Substitutions in a minibinder against a YCII-related protein

The target is a YCII-related domain-containing protein from Pseudomonadota.

Target sequence: MQFTVIARDDTAPGTLDRRMAHRPEHLEGLFAGKKDGSIIDGGAIIGEDGNMAGSVMLYEAEDRAALDALLAAEVFYREKVWKDIEIIPIRRVPWPE

Starting binder sequence: SESIFTRLRRRFKKMSEEELIALFEEVTAKSSGEDALTVVQLIYKVLVLKLEDKKEVRKYKRILNEFRRKVVAEAAAAQ

A model of the two together, with the target as the first chain:
């Protein structure tokens, strides 16, 4: 199953610094997920000030419980960089190879 | 203060592929519960980046998924 995750960062002061401090671990997790097929794609939400303000992720997971486990292991979730998380089940366009 | 998971990740990154495999297989075989699942996922993320063979990536992903399903089922049975 595919899931779109829209995660918005906390707006509390210091959150961007905390995001940047954890970003190396976050990227390694994304690269591992891309390699094993659990992450199809992703990117940072860019706020009006040009700074990163959240994440949009496209996950491949067998069900919602599997997705919840992936999110629990995500450093931005664990370290409370993400505050507002929306999960939307989707069916991808069947792109040709 | 530095979280336990940050310290564990730093330790796992210093380990060889062979050492990570041994630890992953030991923890998945001998442990249970949500805390074990979190540790297993940290080991797995580091291990997957070191694996060059797609068959090995699929193997350890399957073991991780089986372990996760077991943890979920045990949590449900404890209700």
């Amino acid at each position: 199953m595919q899931f779109t995750v829209i995660a918005r960062d906390d707006t509390a002061p210091g959150t961007l610094d905390r995001r940047m401090a954890h970003r190396p671990e976050h990227l390694e997790g994304l690269f591992a997920g891309k390699k094993d097929g659990s992450i199809i794609d992703g990117g940072a939400i860019i706020g009006e000030d040009g700074n990163m303000a959240g994440s949009v992720m496209l996950y491949e997971a067998e069900d919602r419980a599997a997705l919840d486990a992936l999110l629990a292991a995500e450093v931005f979730y664990r370290e409370k960089v993400w505050k507002d998380i929306e999960i939307i089940p989707i069916r991808r366009v069947p792109w040709p190879e | 203060s530095e979280s336990i998971f940050t310290r564990l990740r730093r330790r796992f990154k210093k380990m060889s592929e062979e050492e990570l495999i041994a630890l992953f297989e030991e923890v998945t075989a001998k442990s249970s519960g949500e805390d074990a699942l979190t540790v297993v996922q940290l080991i797995y993320k580091v291990l997957v980046l070191k694996l060059e063979d797609k068959k090995e990536v699929r193997k350890y992903k399957r073991i991780l998924n089986e372990f996760r399903r077991k943890v979920v089922a045990e949590a449900a049975a404890a209700q």

All structures, and all verdicts on whether binding rises, falls or holds, are computed rather than measured.

The binder's Arg9, in helix 1, rests against target Glu25 and forms a salt bridge with target Glu28. Does predicted binding rise after R9Y? Yes, it rises, and this variant becomes the running best. Tyr9 keeps the Glu25 contact and hydrogen-bonds to Glu28, while binder Ser3 gains a hydrogen bond to target Glu79, and binder Thr6 to target Arg78 and Glu79. Tyrosine may seat the whole helix better.

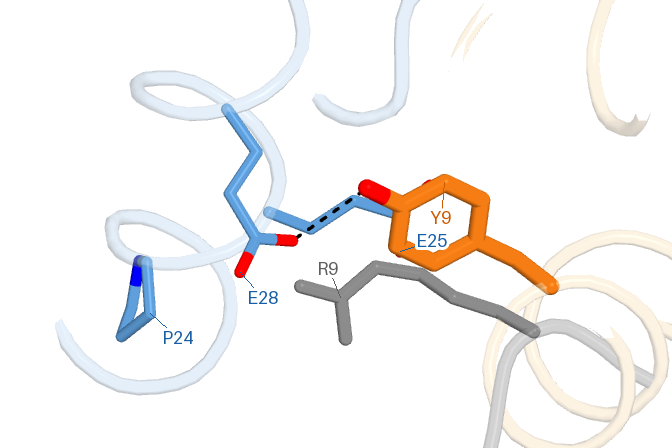
R9Y beside target Glu25 and Glu28, with the old side chain gray, the new one orange and target residues blue. In every panel, a dashed line is a polar contact in that particular model; the description keeps to bonds found in a majority of the models.

Binder Glu2 grazes target His22 and Glu79, and binder Arg69 pairs with target Glu62. Do E2N and R69E reduce predicted affinity? Yes, it seems to decrease sharply, and no reliable bound arrangement emerges. Repulsion from Glu62 is plausible, though neither substitution is tested alone.

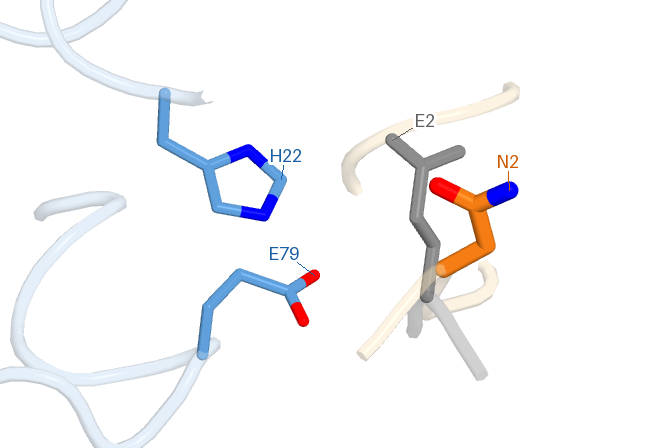
E2N overlaid on the earlier pose, near target His22 and Glu79.

Binder Lys13 forms a salt bridge with target Glu28, while binder Arg68 bridges to target Glu62 and lies over Ala66 and Ala69. After K13Y and R68K, is the binder predicted to attach better? No, far less well, with no dependable placement. Removing one charge and shortening another side chain may weaken both ends of the interface.

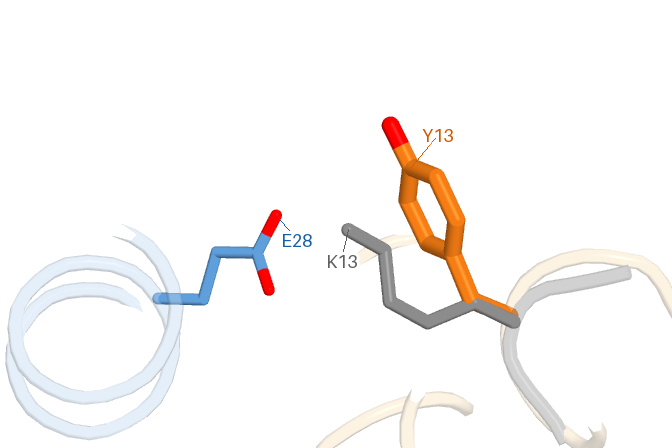
K13Y overlaid on the earlier pose, near target Glu28.

Binder Tyr9 engages target Glu25 and Glu28, and binder Thr38 brushes target Ala72 and Ala73. Do Y9V and T38S loosen the modelled hold? Yes, greatly. Val9 still meets Glu25 but cannot hydrogen-bond to Glu28, Ser38 makes no lasting contact, and binder Lys13, Arg68 and Val72 lose some packing. Valine may be too short to replace tyrosine.

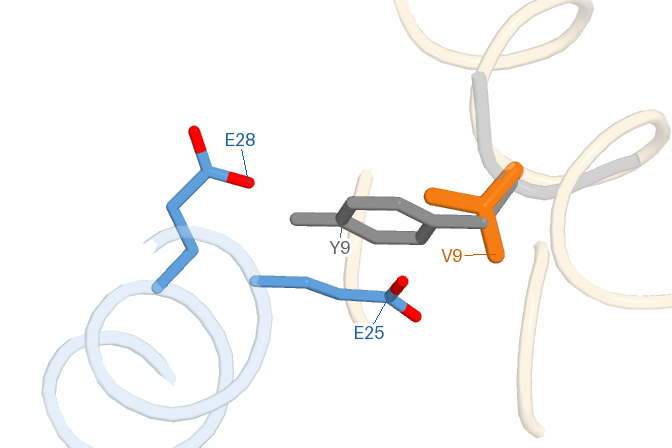
Y9V beside target Glu25 and Glu28.

In binder helix 4, Lys54 has no consistent partner and Val72 sits against target Ala65. With K54M and V72E, would the binder be expected to hold more firmly? No, about as firmly as before, so neither is kept. Met54 reaches target Lys35, while Glu72 only skims target Ala65 and Ala66. A gain and a loss may cancel.

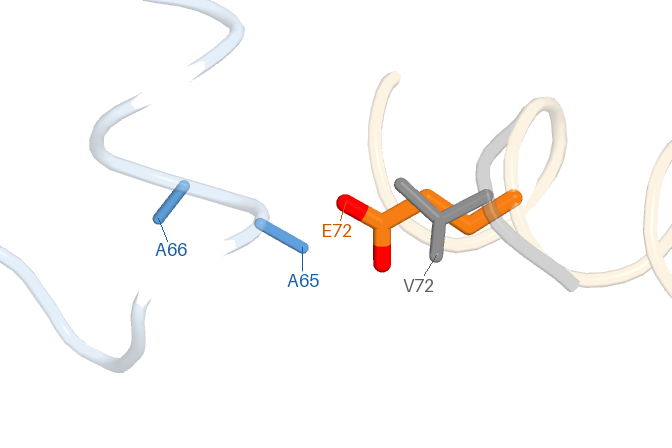
V72E beside target Ala65 and Ala66.

Binder Leu49, in helix 3, nestles against target Glu28, Phe31 and Ala32. Does the L49T variant enhance computed binding? No, it reduces binding. Thr49 has only glancing contact with target Ala32 and Lys35, and binder Lys45 now lies near the like-charged target Arg78. Although binder Leu42 gains target Ala73, the smaller, more polar threonine probably leaves a hydrophobic patch poorly covered.

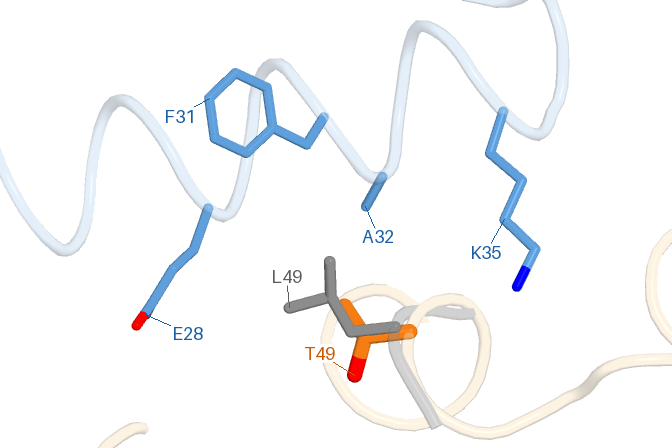
L49T among target Glu28, Phe31, Ala32 and Lys35.

Binder Tyr9 hydrogen-bonds to target Glu28, and binder Arg69 offsets the charge of target Glu62. Does predicted binding rise after Y9D and R69F? No, it falls steeply, leaving no credible complex. Aspartate would face two target glutamates and phenylalanine cannot form a salt bridge, so either could be responsible.

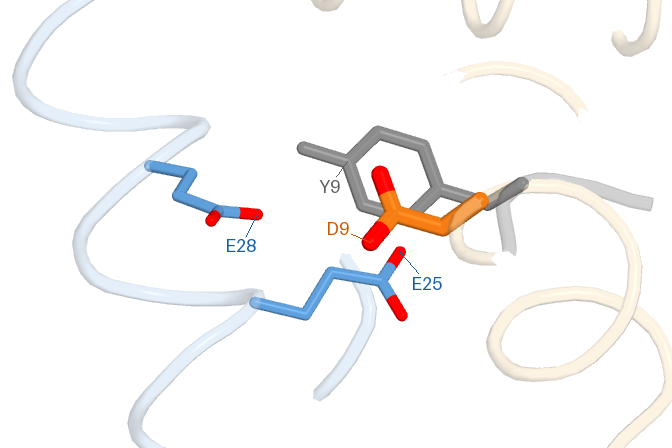
Y9D overlaid on the earlier pose, near target Glu25 and Glu28.

The binder's Tyr9 and Tyr44 hydrogen-bond to target Glu28 and Asp36, respectively. Do Y9R and Y44H reduce predicted affinity? Yes, it seems to drop a long way. Arg9 forms salt bridges with target Glu25 and Glu28, but binder Ser3 and Thr6 lose hydrogen bonds to target Glu79, and His44 touches Asp36 without bonding to it. The new charge pairs apparently cannot repay those losses.

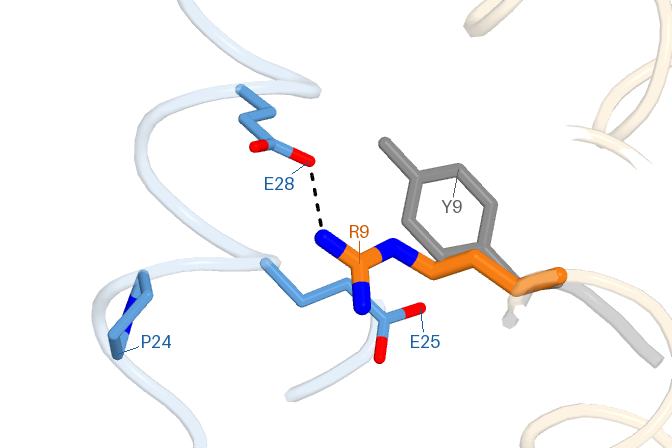
Y9R beside target Pro24, Glu25 and Glu28.

Binder Leu51, in a loop, hydrogen-bonds through its backbone to target Lys35, while binder Tyr9 spans target Glu25 and Glu28. After Y9L and L51Y, should we expect better attachment? No, predicted attachment is much poorer, and the binder's position is uncertain. Leucine lacks the hydroxyl of Tyr9, but there are no trustworthy contacts to separate the two effects.

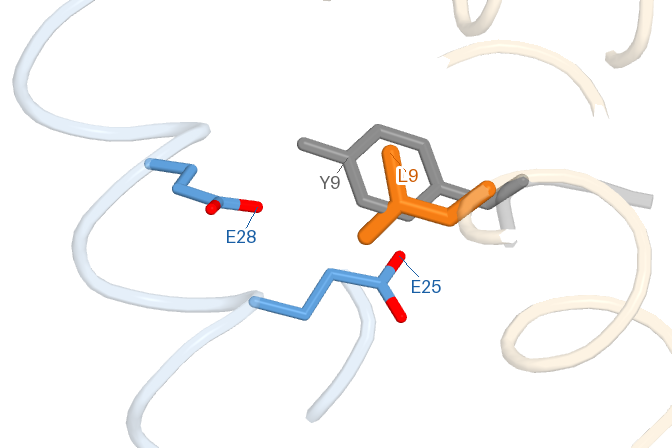
Y9L overlaid on the earlier pose, near target Glu25 and Glu28.

Binder Gln41 lies on target Ala69 and Ala73, hydrogen-bonding to the former's backbone, and binder Arg68 contacts target Glu62, Ala66 and Ala69. Do Q41W and R68W weaken the computed hold? Yes, severely, and no convincing pose is found. Two bulky rings may crowd this alanine-rich helix while giving up polar contacts.

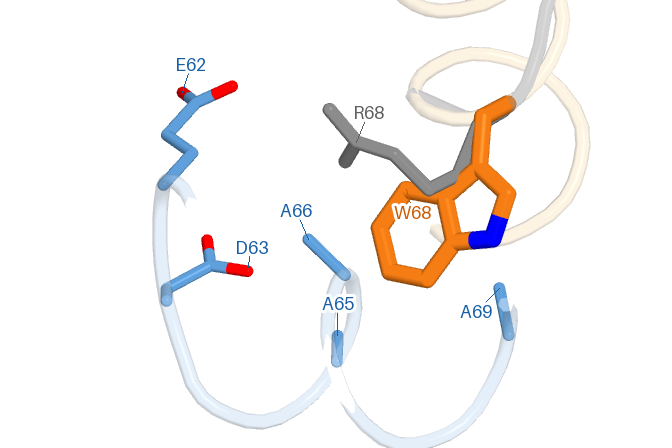
R68W overlaid on the earlier pose, near target Glu62, Ala66 and Ala69.

Binder Ser3 hydrogen-bonds to target Glu79, whereas binder Lys54 lacks a steady contact. Given S3E and K54M, would the modelled binder hold more firmly? Yes, more firmly, and both join the running best. Glu3 forms a salt bridge with target Arg78 and keeps the backbone bond to Glu79 despite their like charges. Met54 leans on target Lys35. Either new contact could help, since neither substitution is isolated.

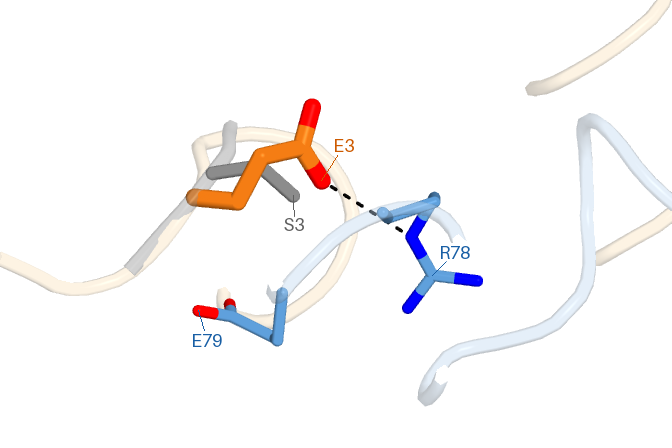
S3E beside target Arg78 and Glu79.

Binder Ser1 scarcely reaches target Glu79, and binder Tyr9 still meets target Glu25 and Glu28. Does the variant with S1N and Y9M enhance predicted binding? No, it reduces binding. Asn1 finds no stable partner, Met9 retains only Glu25, and packing shifts elsewhere. The missing hydrogen bond to Glu28 is a likely contributor.

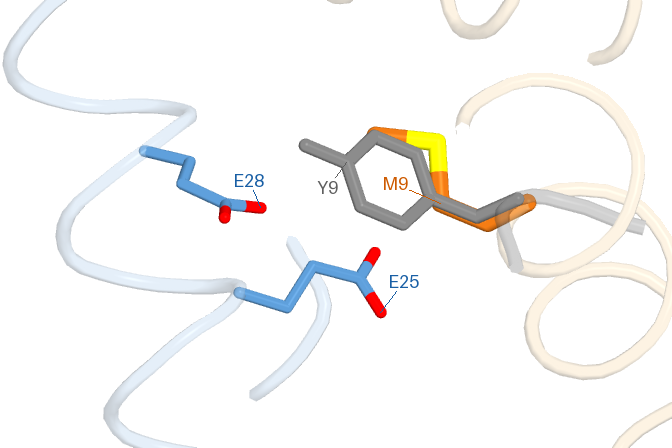
Y9M beside target Glu25 and Glu28.

Binder Glu2 lightly touches target His22 and Glu79, while binder Lys45 rests on target Gly29 near the positive Arg78. Does computed binding rise after E2G and K45N? Yes, it rises, and both are carried forward. Gly2 grazes target Arg78 and Glu79, Asn45 settles on target Ala32, and binder Thr38 gains target Ala73. Relief of like-charge repulsion at either position may outweigh the loss of two links, binder Gln41 to target Ala69 and binder Arg68 to target Glu62.

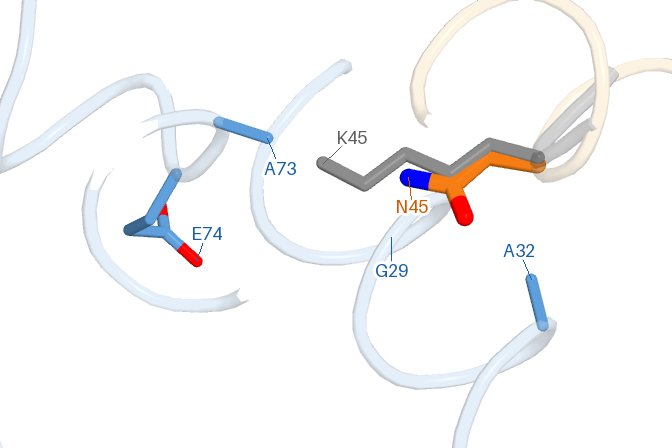
K45N among target Gly29, Ala32, Ala73 and Glu74.

Binder Leu37 and Arg68 both lie against target Ala69, and the arginine also covers target Ala66. Do L37R and R68W reduce predicted affinity? Yes, it seems to decrease. Arg37 keeps Ala69, Trp68 lies across target Asp63, Ala65 and Ala66, and binder Val72 loses Ala65. The large ring may displace its neighbour, though the added charge at 37 could also matter.

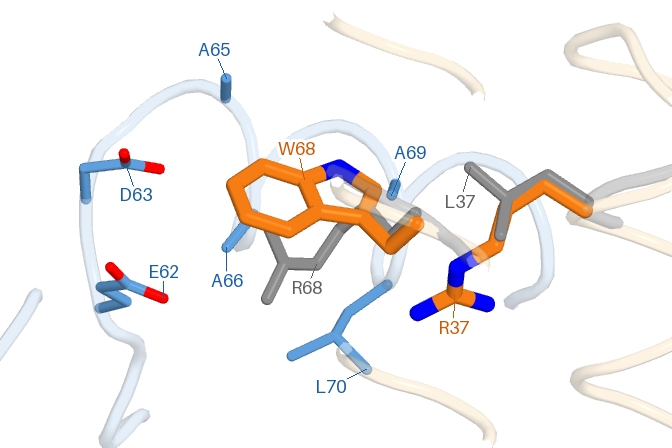
R68W and L37R near target Asp63, Ala65, Ala66 and Ala69.

Binder Gly2 skims target Arg78 and Glu79, and binder Leu37 rests on target Ala69. After G2E and L37I, is attachment predicted to improve? No, it is about as before, and the running best stands. Glu2 and Ile37 make only faint contacts, binder Glu3 regains contacts with Arg78 and Glu79, and binder Val72 loses target Ala65. Tolerance of Glu2 suggests, without proving, that K45N mattered more in the earlier step.

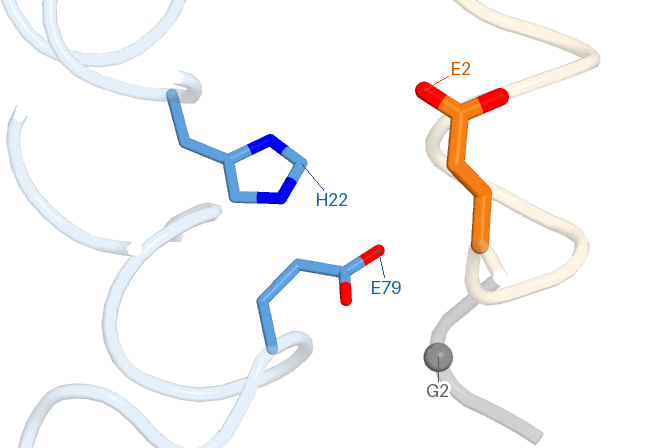
G2E near target His22 and Glu79, with the old binder overlaid on the new pose.

Binder Phe5 lies against target Arg78, while binder Leu42 just reaches target Glu25, Ala73 and Arg78. Do F5Y and L42Y reduce the modelled hold? Yes, by a wide margin. Tyr5 keeps its partner, and Tyr42 hydrogen-bonds to Arg78 and the Ala73 backbone. However, binder Thr6 loses its bond to target Glu79 and binder Lys13 its packing against target Glu28, suggesting that the added bulk unseats helix 1.

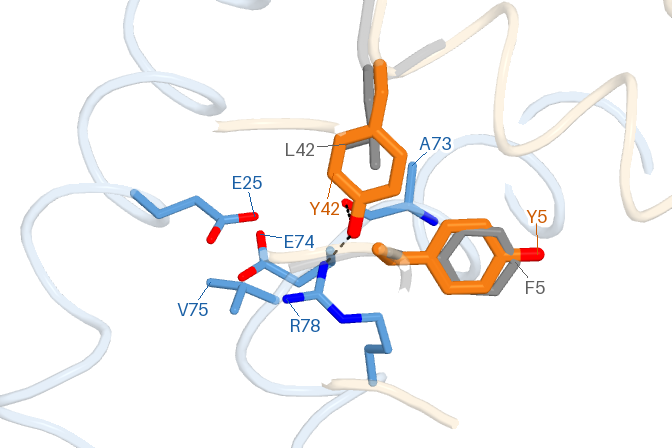
L42Y and F5Y near target Glu25, Ala73 and Arg78.

Binder Tyr9 contacts target Glu25 and Glu28, and binder Asn45 sits on target Ala32. With Y9F and N45G, would the predicted hold be firmer? No, less firm. Both new residues barely reach the target, and binder Val57 and Val72 lose packing. Removing the hydroxyl and the asparagine side chain probably loosens the fit, in unknown proportions.

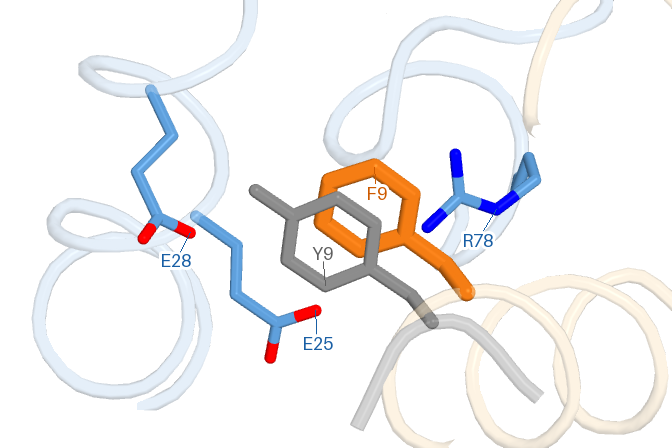
Y9F beside target Glu25, Glu28 and Arg78.

The best design overall carries E2G, S3E, R9Y, K45N and K54M. It has a confidently modelled interface and is predicted to bind far better than the start.

Final sequence: SGEIFTRLYRRFKKMSEEELIALFEEVTAKSSGEDALTVVQLIYNVLVLKLEDMKEVRKYKRILNEFRRKVVAEAAAAQ

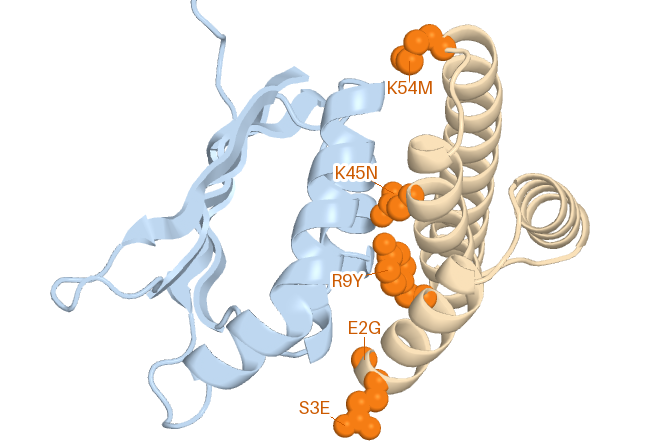
The final complex, with the target pale blue, the binder pale orange and side chains that differ from the start as orange spheres.

In binder helix 1, the predictions favor tyrosine at position 9, where it can both lie on target Glu25 and hydrogen-bond to Glu28. Every replacement fares worse, though each comes with a second substitution. Nearby, binder Phe5 and Thr6 engage target Arg78, Thr6 also bonds to target Glu79, and the positive binder Lys13 pairs with target Glu28. Binder Glu3 arrives in an improving pair, but its salt bridge does not persist in the final model.

Further along the binder, the predictions favor hydrophobic Leu49 against target Phe31 and Ala32, hydrogen-bonding Tyr44 at target Asp36, neutral Asn45 on target Ala32, and nonpolar Val48 and Met54 along target Lys35. They also favor keeping binder Arg68 over the target's alanines and Arg69 opposite target Glu62. They disfavor shrinking binder position 49 and, on the evidence of paired substitutions, acids at 9 or 69 and large rings at 41, 42 or 68. Extra salt bridges or hydrogen bonds bring no predicted benefit in the variants where helix 1 loses its bonds to target Glu79.